# Mutations in a minibinder for a Bacteroidales DUF3791 protein

The target is a DUF3791 domain-containing protein from Bacteroidales, possibly represented here by a single domain. Its site is largely helical, mixing hydrophobic, polar and charged side chains.

Target sequence: MTQDIQFQIECLATELTEMLMAEYDWDIRHALDELYSSTTFAKLNDPECGLYYQGAVYIFQFLKSEIETGKIA

Starting minibinder, 82 residues: MSQEEIIEEVIDVIMEQLEKIQKKKKKDLEPILIFVGVRLAGGRLSKKDVIEMLERLIKKLSEKEDLKPYAEGFEKELKAIQ

Predicted complex (target, then binder):
């Protein structure tokens, strides 16, 4: 993974964490645990996927869908 | 929440996440966690308080042999904001 891509992913991870805290009223611990365990984040770190070229709002929609789908009982 | 409480909360979260990374051998997440932790602290704390948070965190990491290697990344962040 190149240094420029790693920096972009780090910026996106920061934004996504803040968005999770705001959307679900989670503390920082809960937001980080949820993000780092998610498939969306795994794809964000996958250099073959290219998800890191998208904006945080777009990526967050996938993260929200994943969270809400995982709650389908 | 006081600034002192925010400082300790962020330190505790970073310490806990680094322990999980070490246990799961997910070393690739270390740079991301450092960056996210510093950015979240900056959004909740003044620059002076972020410097204090990083100094305490580096000290705590240096005191635990298994976490000591992570201190270097935070030292680089501390230098970058000073």
């Amino acid at each position: 993974m190149t240094q420029d891509i790693q920096f972009q992913i780090e910026c996106l991870a920061t934004e996504l964490t803040e968005m999770l805290m705001a959307e679900y009223d989670w503390d920082i611990r809960h937001a980080l645990d949820e993000l780092y365990s998610s498939t969306t984040f795994a794809k964000l770190n996958d250099p073959e996927c290219g998800l890191y070229y998208q904006g945080a709002v777009y990526i967050f929609q996938f993260l929200k869908s994943e969270i809400e789908t995982g709650k389908i009982a | 929440m006081s600034q002192e409480e925010i400082i300790e909360e962020v330190i505790d979260v970073i310490m806990e996440q680094l322990e999980k990374i070490q246990k799961k051998k997910k070393k690739d997440l270390e740079p991301i966690l450092i960056f996210v932790g510093v950015r979240l602290a900056g959004g909740r704390l003044s620059k002076k308080d972020v410097i204090e948070m990083l100094e305490r965190l580096i000290k705590k990491l240096s005191e635990k042999e298994d976490l000591k290697p992570y201190a270097e990344g935070f030292e680089k962040e501390l230098k970058a904001i000073q």

All structures and outcomes described here come from prediction, not experiment. Each candidate is made from, and compared with, the best design so far, called the reference. The first reference is the starting design, which cannot be placed reliably on the target.

(1) I32V shortens a side chain in binder helix 2, where Ile32 has no assignable contacts. Relative to the reference, I32V is predicted to bind more weakly. The binding mode remains unresolved, so contacts offer no explanation.

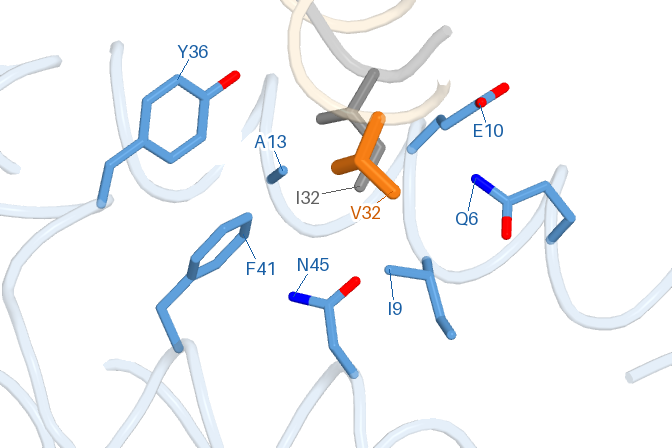
I32V near target Glu10, Tyr36 and Phe41, with the old side chain gray, the new one orange and target residues blue. Each close-up shows one of several predicted models, with close polar atoms joined by dashes; the text follows the consensus of the predictions, so the two can differ.

(2) L29H/R39I replaces binder Leu29 and Arg39, both in helix 2 and without known partners. The candidate's affinity is estimated to be lower than that of the reference. No dependable complex emerges, and the two effects cannot be separated.

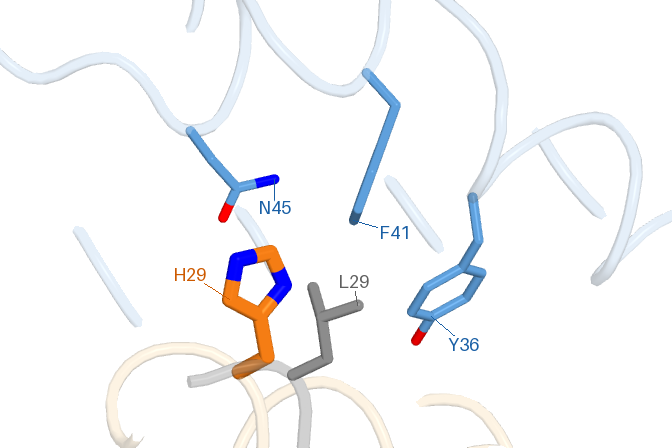
L29H with target Tyr36, Phe41 and Asn45.

(3) F35M/R39E removes the ring of binder Phe35 and reverses the charge of Arg39, helix 2 residues whose contacts are undefined. Predicted binding drops. With the binder still unplaced, the cause is unclear.

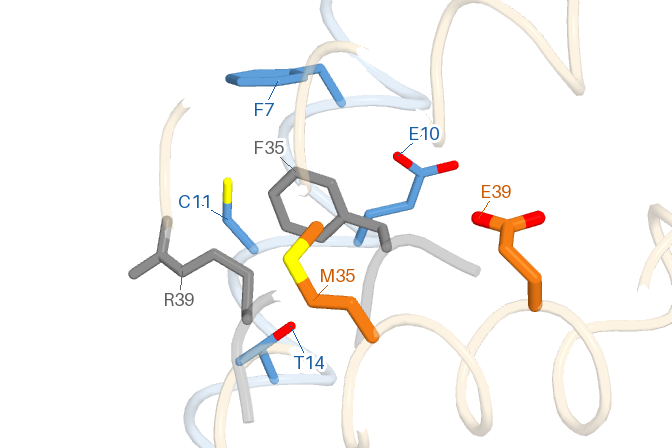
F35M/R39E with target Phe7, Glu10, Cys11 and Thr14.

(4) L29Y/I32V changes binder Leu29 and Ile32, neither with an established partner. The change greatly helps predicted binding, and this candidate becomes the reference. A defined complex appears: Tyr29 lies against target Tyr36, Phe41 and Asn45, and Val32 against target Glu10 and Phe41. Since I32V alone is unfavorable, the gain points to Tyr29, whose ring plausibly anchors helix 2 on this aromatic patch.

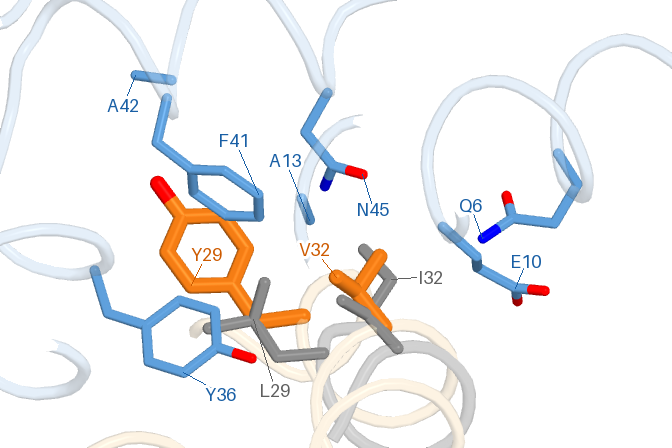
L29Y/I32V with target Glu10, Tyr36, Phe41 and Asn45.

(5) F35H/R44P alters binder Phe35, which rests on target Phe7, Glu10 and Cys11, and binder Arg44, which meets target Met21 and Ile28. Compared with the reference, it is expected to bind far more weakly. The complex is no longer well defined. Proline may distort helix 2, although the more polar histidine could also contribute.

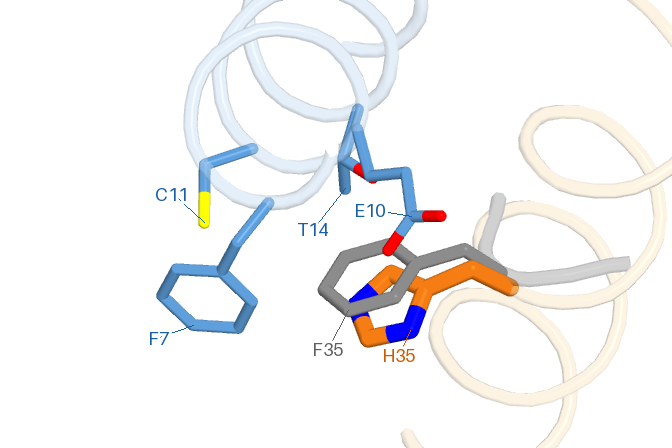
F35H with target Phe7, Glu10 and Cys11.

(6) Q17L/R39E replaces Gln17 of binder helix 1, which contacts target Leu32 and hydrogen-bonds to Asp33, and binder Arg39, which grazes target Thr14. Estimated affinity is far below that of the reference. Leu17 keeps the packing but loses the hydrogen bond, while Glu39 still grazes Thr14. Elsewhere, the binder's Val32 backbone gains a hydrogen bond to target Tyr36, and its Asp28 loses one to target Asn45. Both the missing glutamine amide and added negative charge near an acidic surface may be costly.

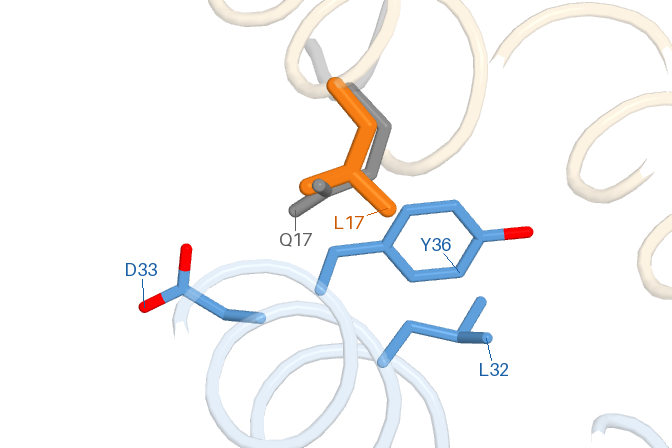
Q17L with target Leu32, Asp33 and Tyr36.

(7) L33A/F35K changes binder Leu33, which meets target Tyr36 through packing and a backbone hydrogen bond, and binder Phe35, which covers target Phe7, Glu10 and Cys11. Computed binding rises, and both mutations enter the reference. Ala33 still touches Tyr36, without the hydrogen bond, and Lys35 lies against Glu10. Binder Arg39 and Leu40 settle onto target Thr14, while binder residues 28, 29 and 32 each lose a contact. The smaller alanine may let the helix reseat, and lysine may suit its acidic neighbor, but neither effect is isolated.

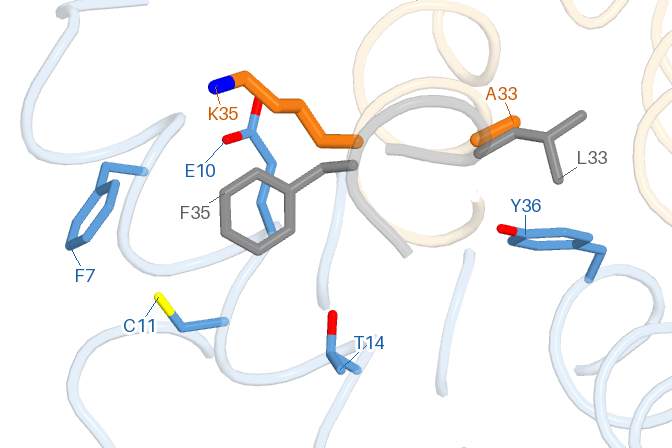
L33A/F35K with target Phe7, Glu10, Thr14 and Tyr36.

(8) I6T/Y29M replaces Ile6 of binder helix 1, which has no persistent target contact, and binder Tyr29, which sits against target Phe41. The change is predicted to hurt binding severely, and the binder's placement becomes uncertain. Loss of the aromatic pairing is a likely cause, though threonine might also weaken the binder's own fold.

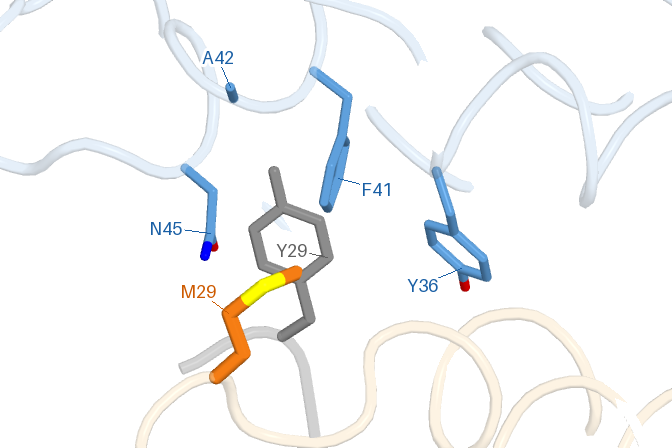
Y29M laid onto the earlier design's pose, with target Tyr36, Phe41 and Asn45.

(9) D28E/V36H alters binder Asp28, whose backbone hydrogen-bonds to target Asn45, and binder Val36, which touches target Ala13. Relative to the reference, it is predicted to bind much less tightly. Glu28 makes no lasting contact, while His36 packs and hydrogen-bonds with target Ala13, Thr14 and Tyr36. However, binder Arg39 and Leu40 leave target Thr14, and Leu40 also leaves target Glu18. The larger ring may win its own contacts by displacing the rest of the helix.

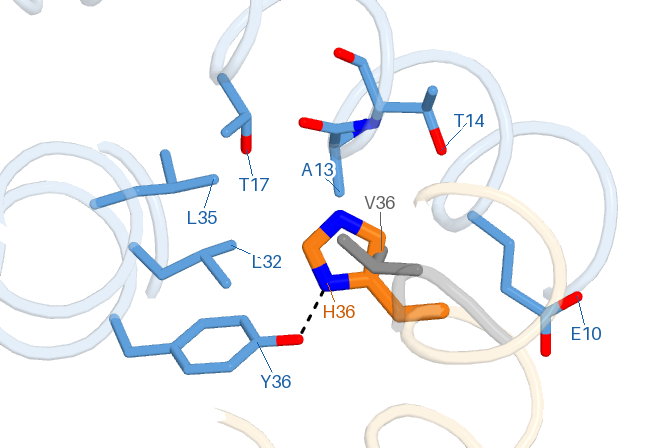
V36H with target Ala13, Thr14 and Tyr36.

(10) V13W/K35N changes Val13 of binder helix 1, which contacts target Arg29, and binder Lys35, beside target Glu10. Affinity is estimated to be far lower than that of the reference. Trp13 spreads over target Arg29, Leu32, Asp33 and Tyr36, and Asn35 hydrogen-bonds to Glu10. Binder Gln17 loses all three of its partners, Leu32, Asp33 and Tyr36, suggesting that tryptophan crowds it out. Removing the lysine's charge may add to the penalty.

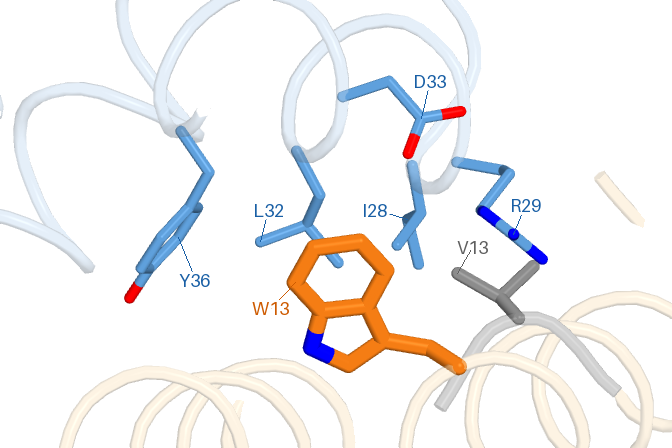
V13W with target Arg29, Leu32, Asp33 and Tyr36.

(11) G43A adds a methyl group to Gly43 of binder helix 2, which has no regular target partner. Modelled binding rises, and the mutation is carried forward. Ala43 only brushes target Glu18, but neighboring binder Arg44 gains a salt bridge to that residue. Alanine favors helices more than glycine does, so it may steady this turn and position the arginine.

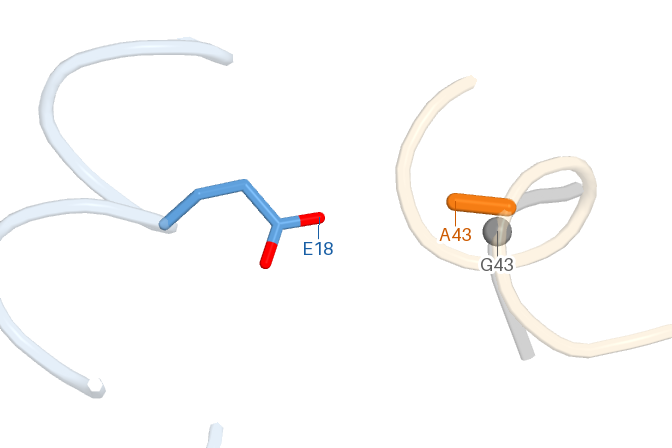
G43A with target Glu18.

(12) Q17H replaces binder Gln17, which lies against target Leu32 and Tyr36 and hydrogen-bonds to Asp33. The mutation greatly hurts predicted binding. His17 retains only Tyr36. The binder also loses the Lys20 salt bridge to target Asp33 and the Asp28 backbone bond to target Asn45, although its Glu9 gains a salt bridge to target Arg29. The ring apparently cannot reproduce the flexible amide's geometry, and the interface shifts.

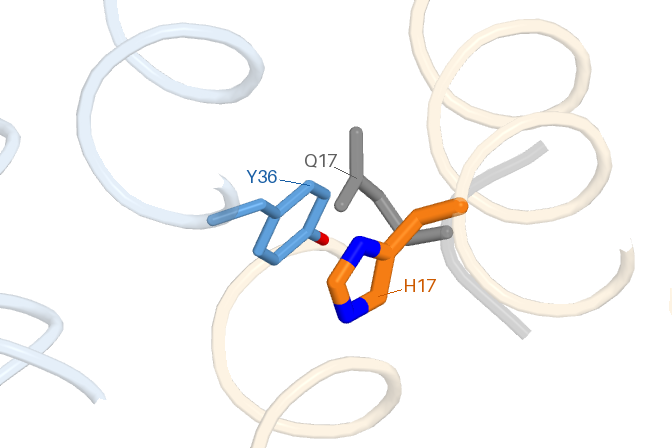
Q17H with target Tyr36, the old binder laid onto the new pose.

(13) D28Y/Y29H changes binder Asp28, bonded through its backbone to target Asn45, and binder Tyr29, the partner of target Phe41. Set against the reference, it is computed to bind far more weakly. No reliable arrangement is found. Histidine may be too small and polar to stand in for tyrosine, though new bulk at position 28 could share responsibility.

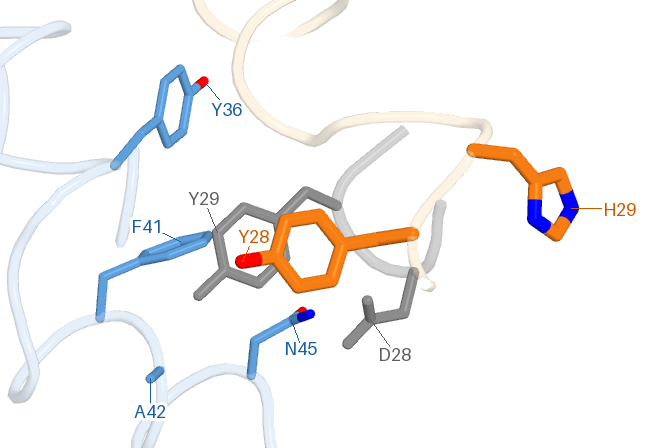
D28Y/Y29H laid onto the earlier design's pose, with target Phe41 and Asn45.

(14) Q17V/Y29S replaces binder Gln17, which engages target Leu32, Asp33 and Tyr36, and binder Tyr29, on target Phe41. Expected affinity falls far below that of the reference, and the binding mode is unresolved. Valine lacks the amide and serine the ring, so two separate anchors may be lost at once.

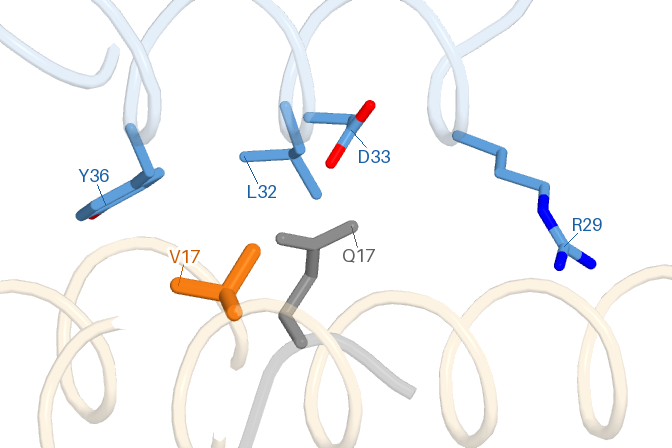
Q17V with target Leu32, Asp33 and Tyr36.

(15) V32T/R39V alters binder Val32 and Arg39, which touch target Phe41 and Thr14 respectively. Predicted binding drops sharply, leaving no trustworthy complex. Threonine would bring a hydroxyl to a hydrophobic contact, and valine may be too short to reach Thr14; either could matter.

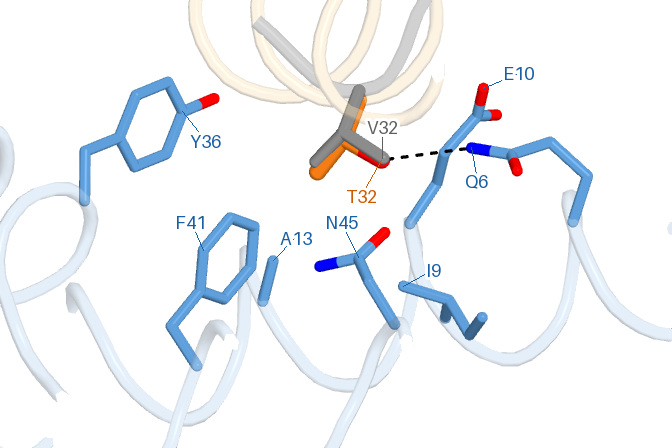
V32T with target Ile9, Glu10 and Phe41.

(16) E9R reverses the charge of Glu9 in binder helix 1, which lies near the similarly charged target Asp27. The change is about neutral for predicted binding and is not retained. Arg9 finds no stable partner, suggesting that the original repulsion matters little.

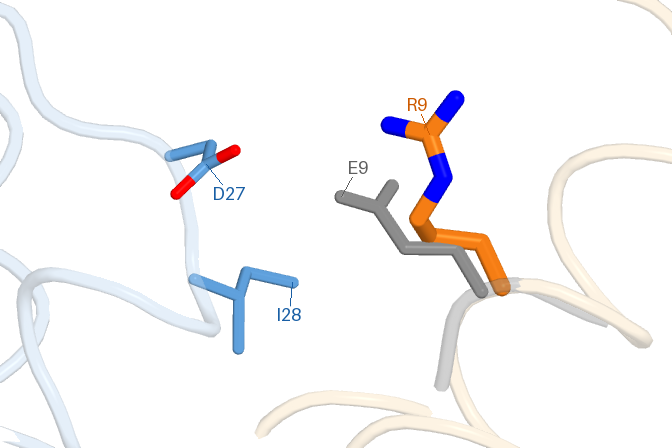
E9R with target Asp27 and Ile28.

(17) A33L/V36R enlarges binder Ala33, against target Tyr36, and binder Val36, against target Ala13 and Thr14. Relative to the reference, it is predicted to bind far less well. The binder can no longer be placed with confidence. Earlier defined complexes accommodate Leu33, so arginine in a tight space is the likelier cause, though it is not tested alone.

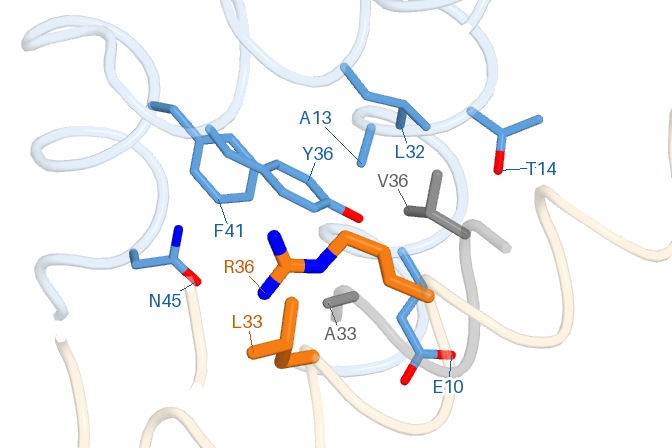
A33L/V36R with target Ala13, Thr14 and Tyr36.

(18) D28N removes the charge of binder Asp28, whose backbone hydrogen-bonds to target Asn45. Estimated affinity is close to that of the reference, which stays unchanged. Asn28 keeps the bond, consistent with a main-chain interaction that needs no side-chain charge.

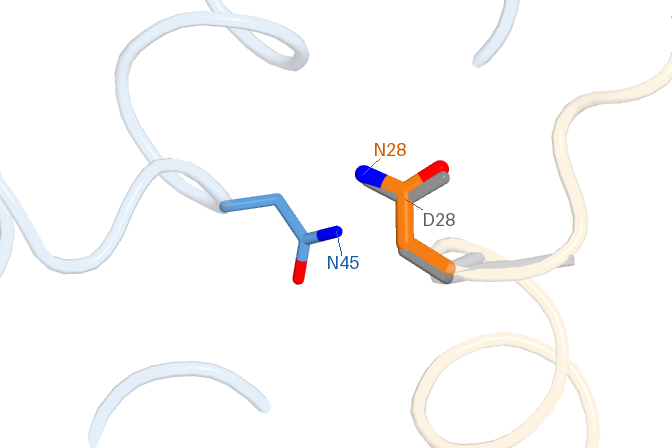
D28N with target Asn45.

The best design is candidate 11, carrying L29Y/I32V/L33A/F35K/G43A. It has a confidently modelled interface and is predicted to bind far better than the start.

Final sequence: MSQEEIIEEVIDVIMEQLEKIQKKKKKDYEPVAIKVGVRLAGARLSKKDVIEMLERLIKKLSEKEDLKPYAEGFEKELKAIQ

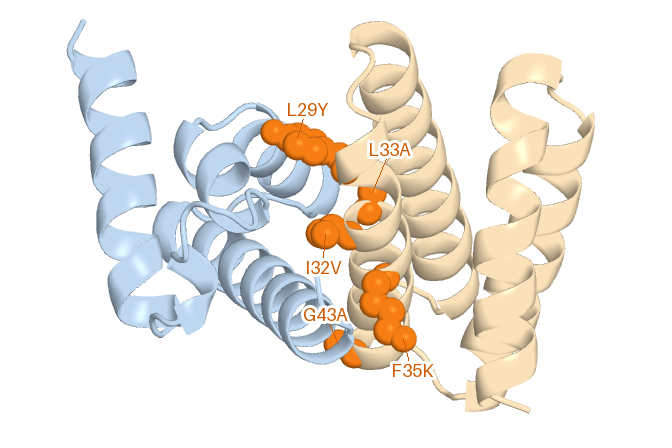
The final complex, with the target pale blue, the binder pale orange and side chains that differ from the start as orange spheres.

For this target, the predictions favor a binder anchored through two helices. Helix 2 offers Tyr29 and the nonpolar Val32 to target Phe41. Helix 1 offers Gln17, which packs against target Leu32 and Tyr36 and hydrogen-bonds to Asp33, flanked by salt bridges from binder Glu16 and Lys20 to target Arg29 and Asp33. Farther along helix 2, Arg39 and Leu40 add packing, and a helix-forming Ala43 appears to support the bridge from Arg44 to target Glu18.

On the weaker evidence of paired mutations, the predictions also favor compact side chains at binder positions 13, 33 and 36, and lysine at 35 beside target Glu10. Binder positions 9 and 28 tolerate a change of charge. The changes to avoid are replacing Gln17 or Tyr29 and, less certainly, adding bulk at 13 or 36, polarity at 32, an acid at 39 or proline at 44.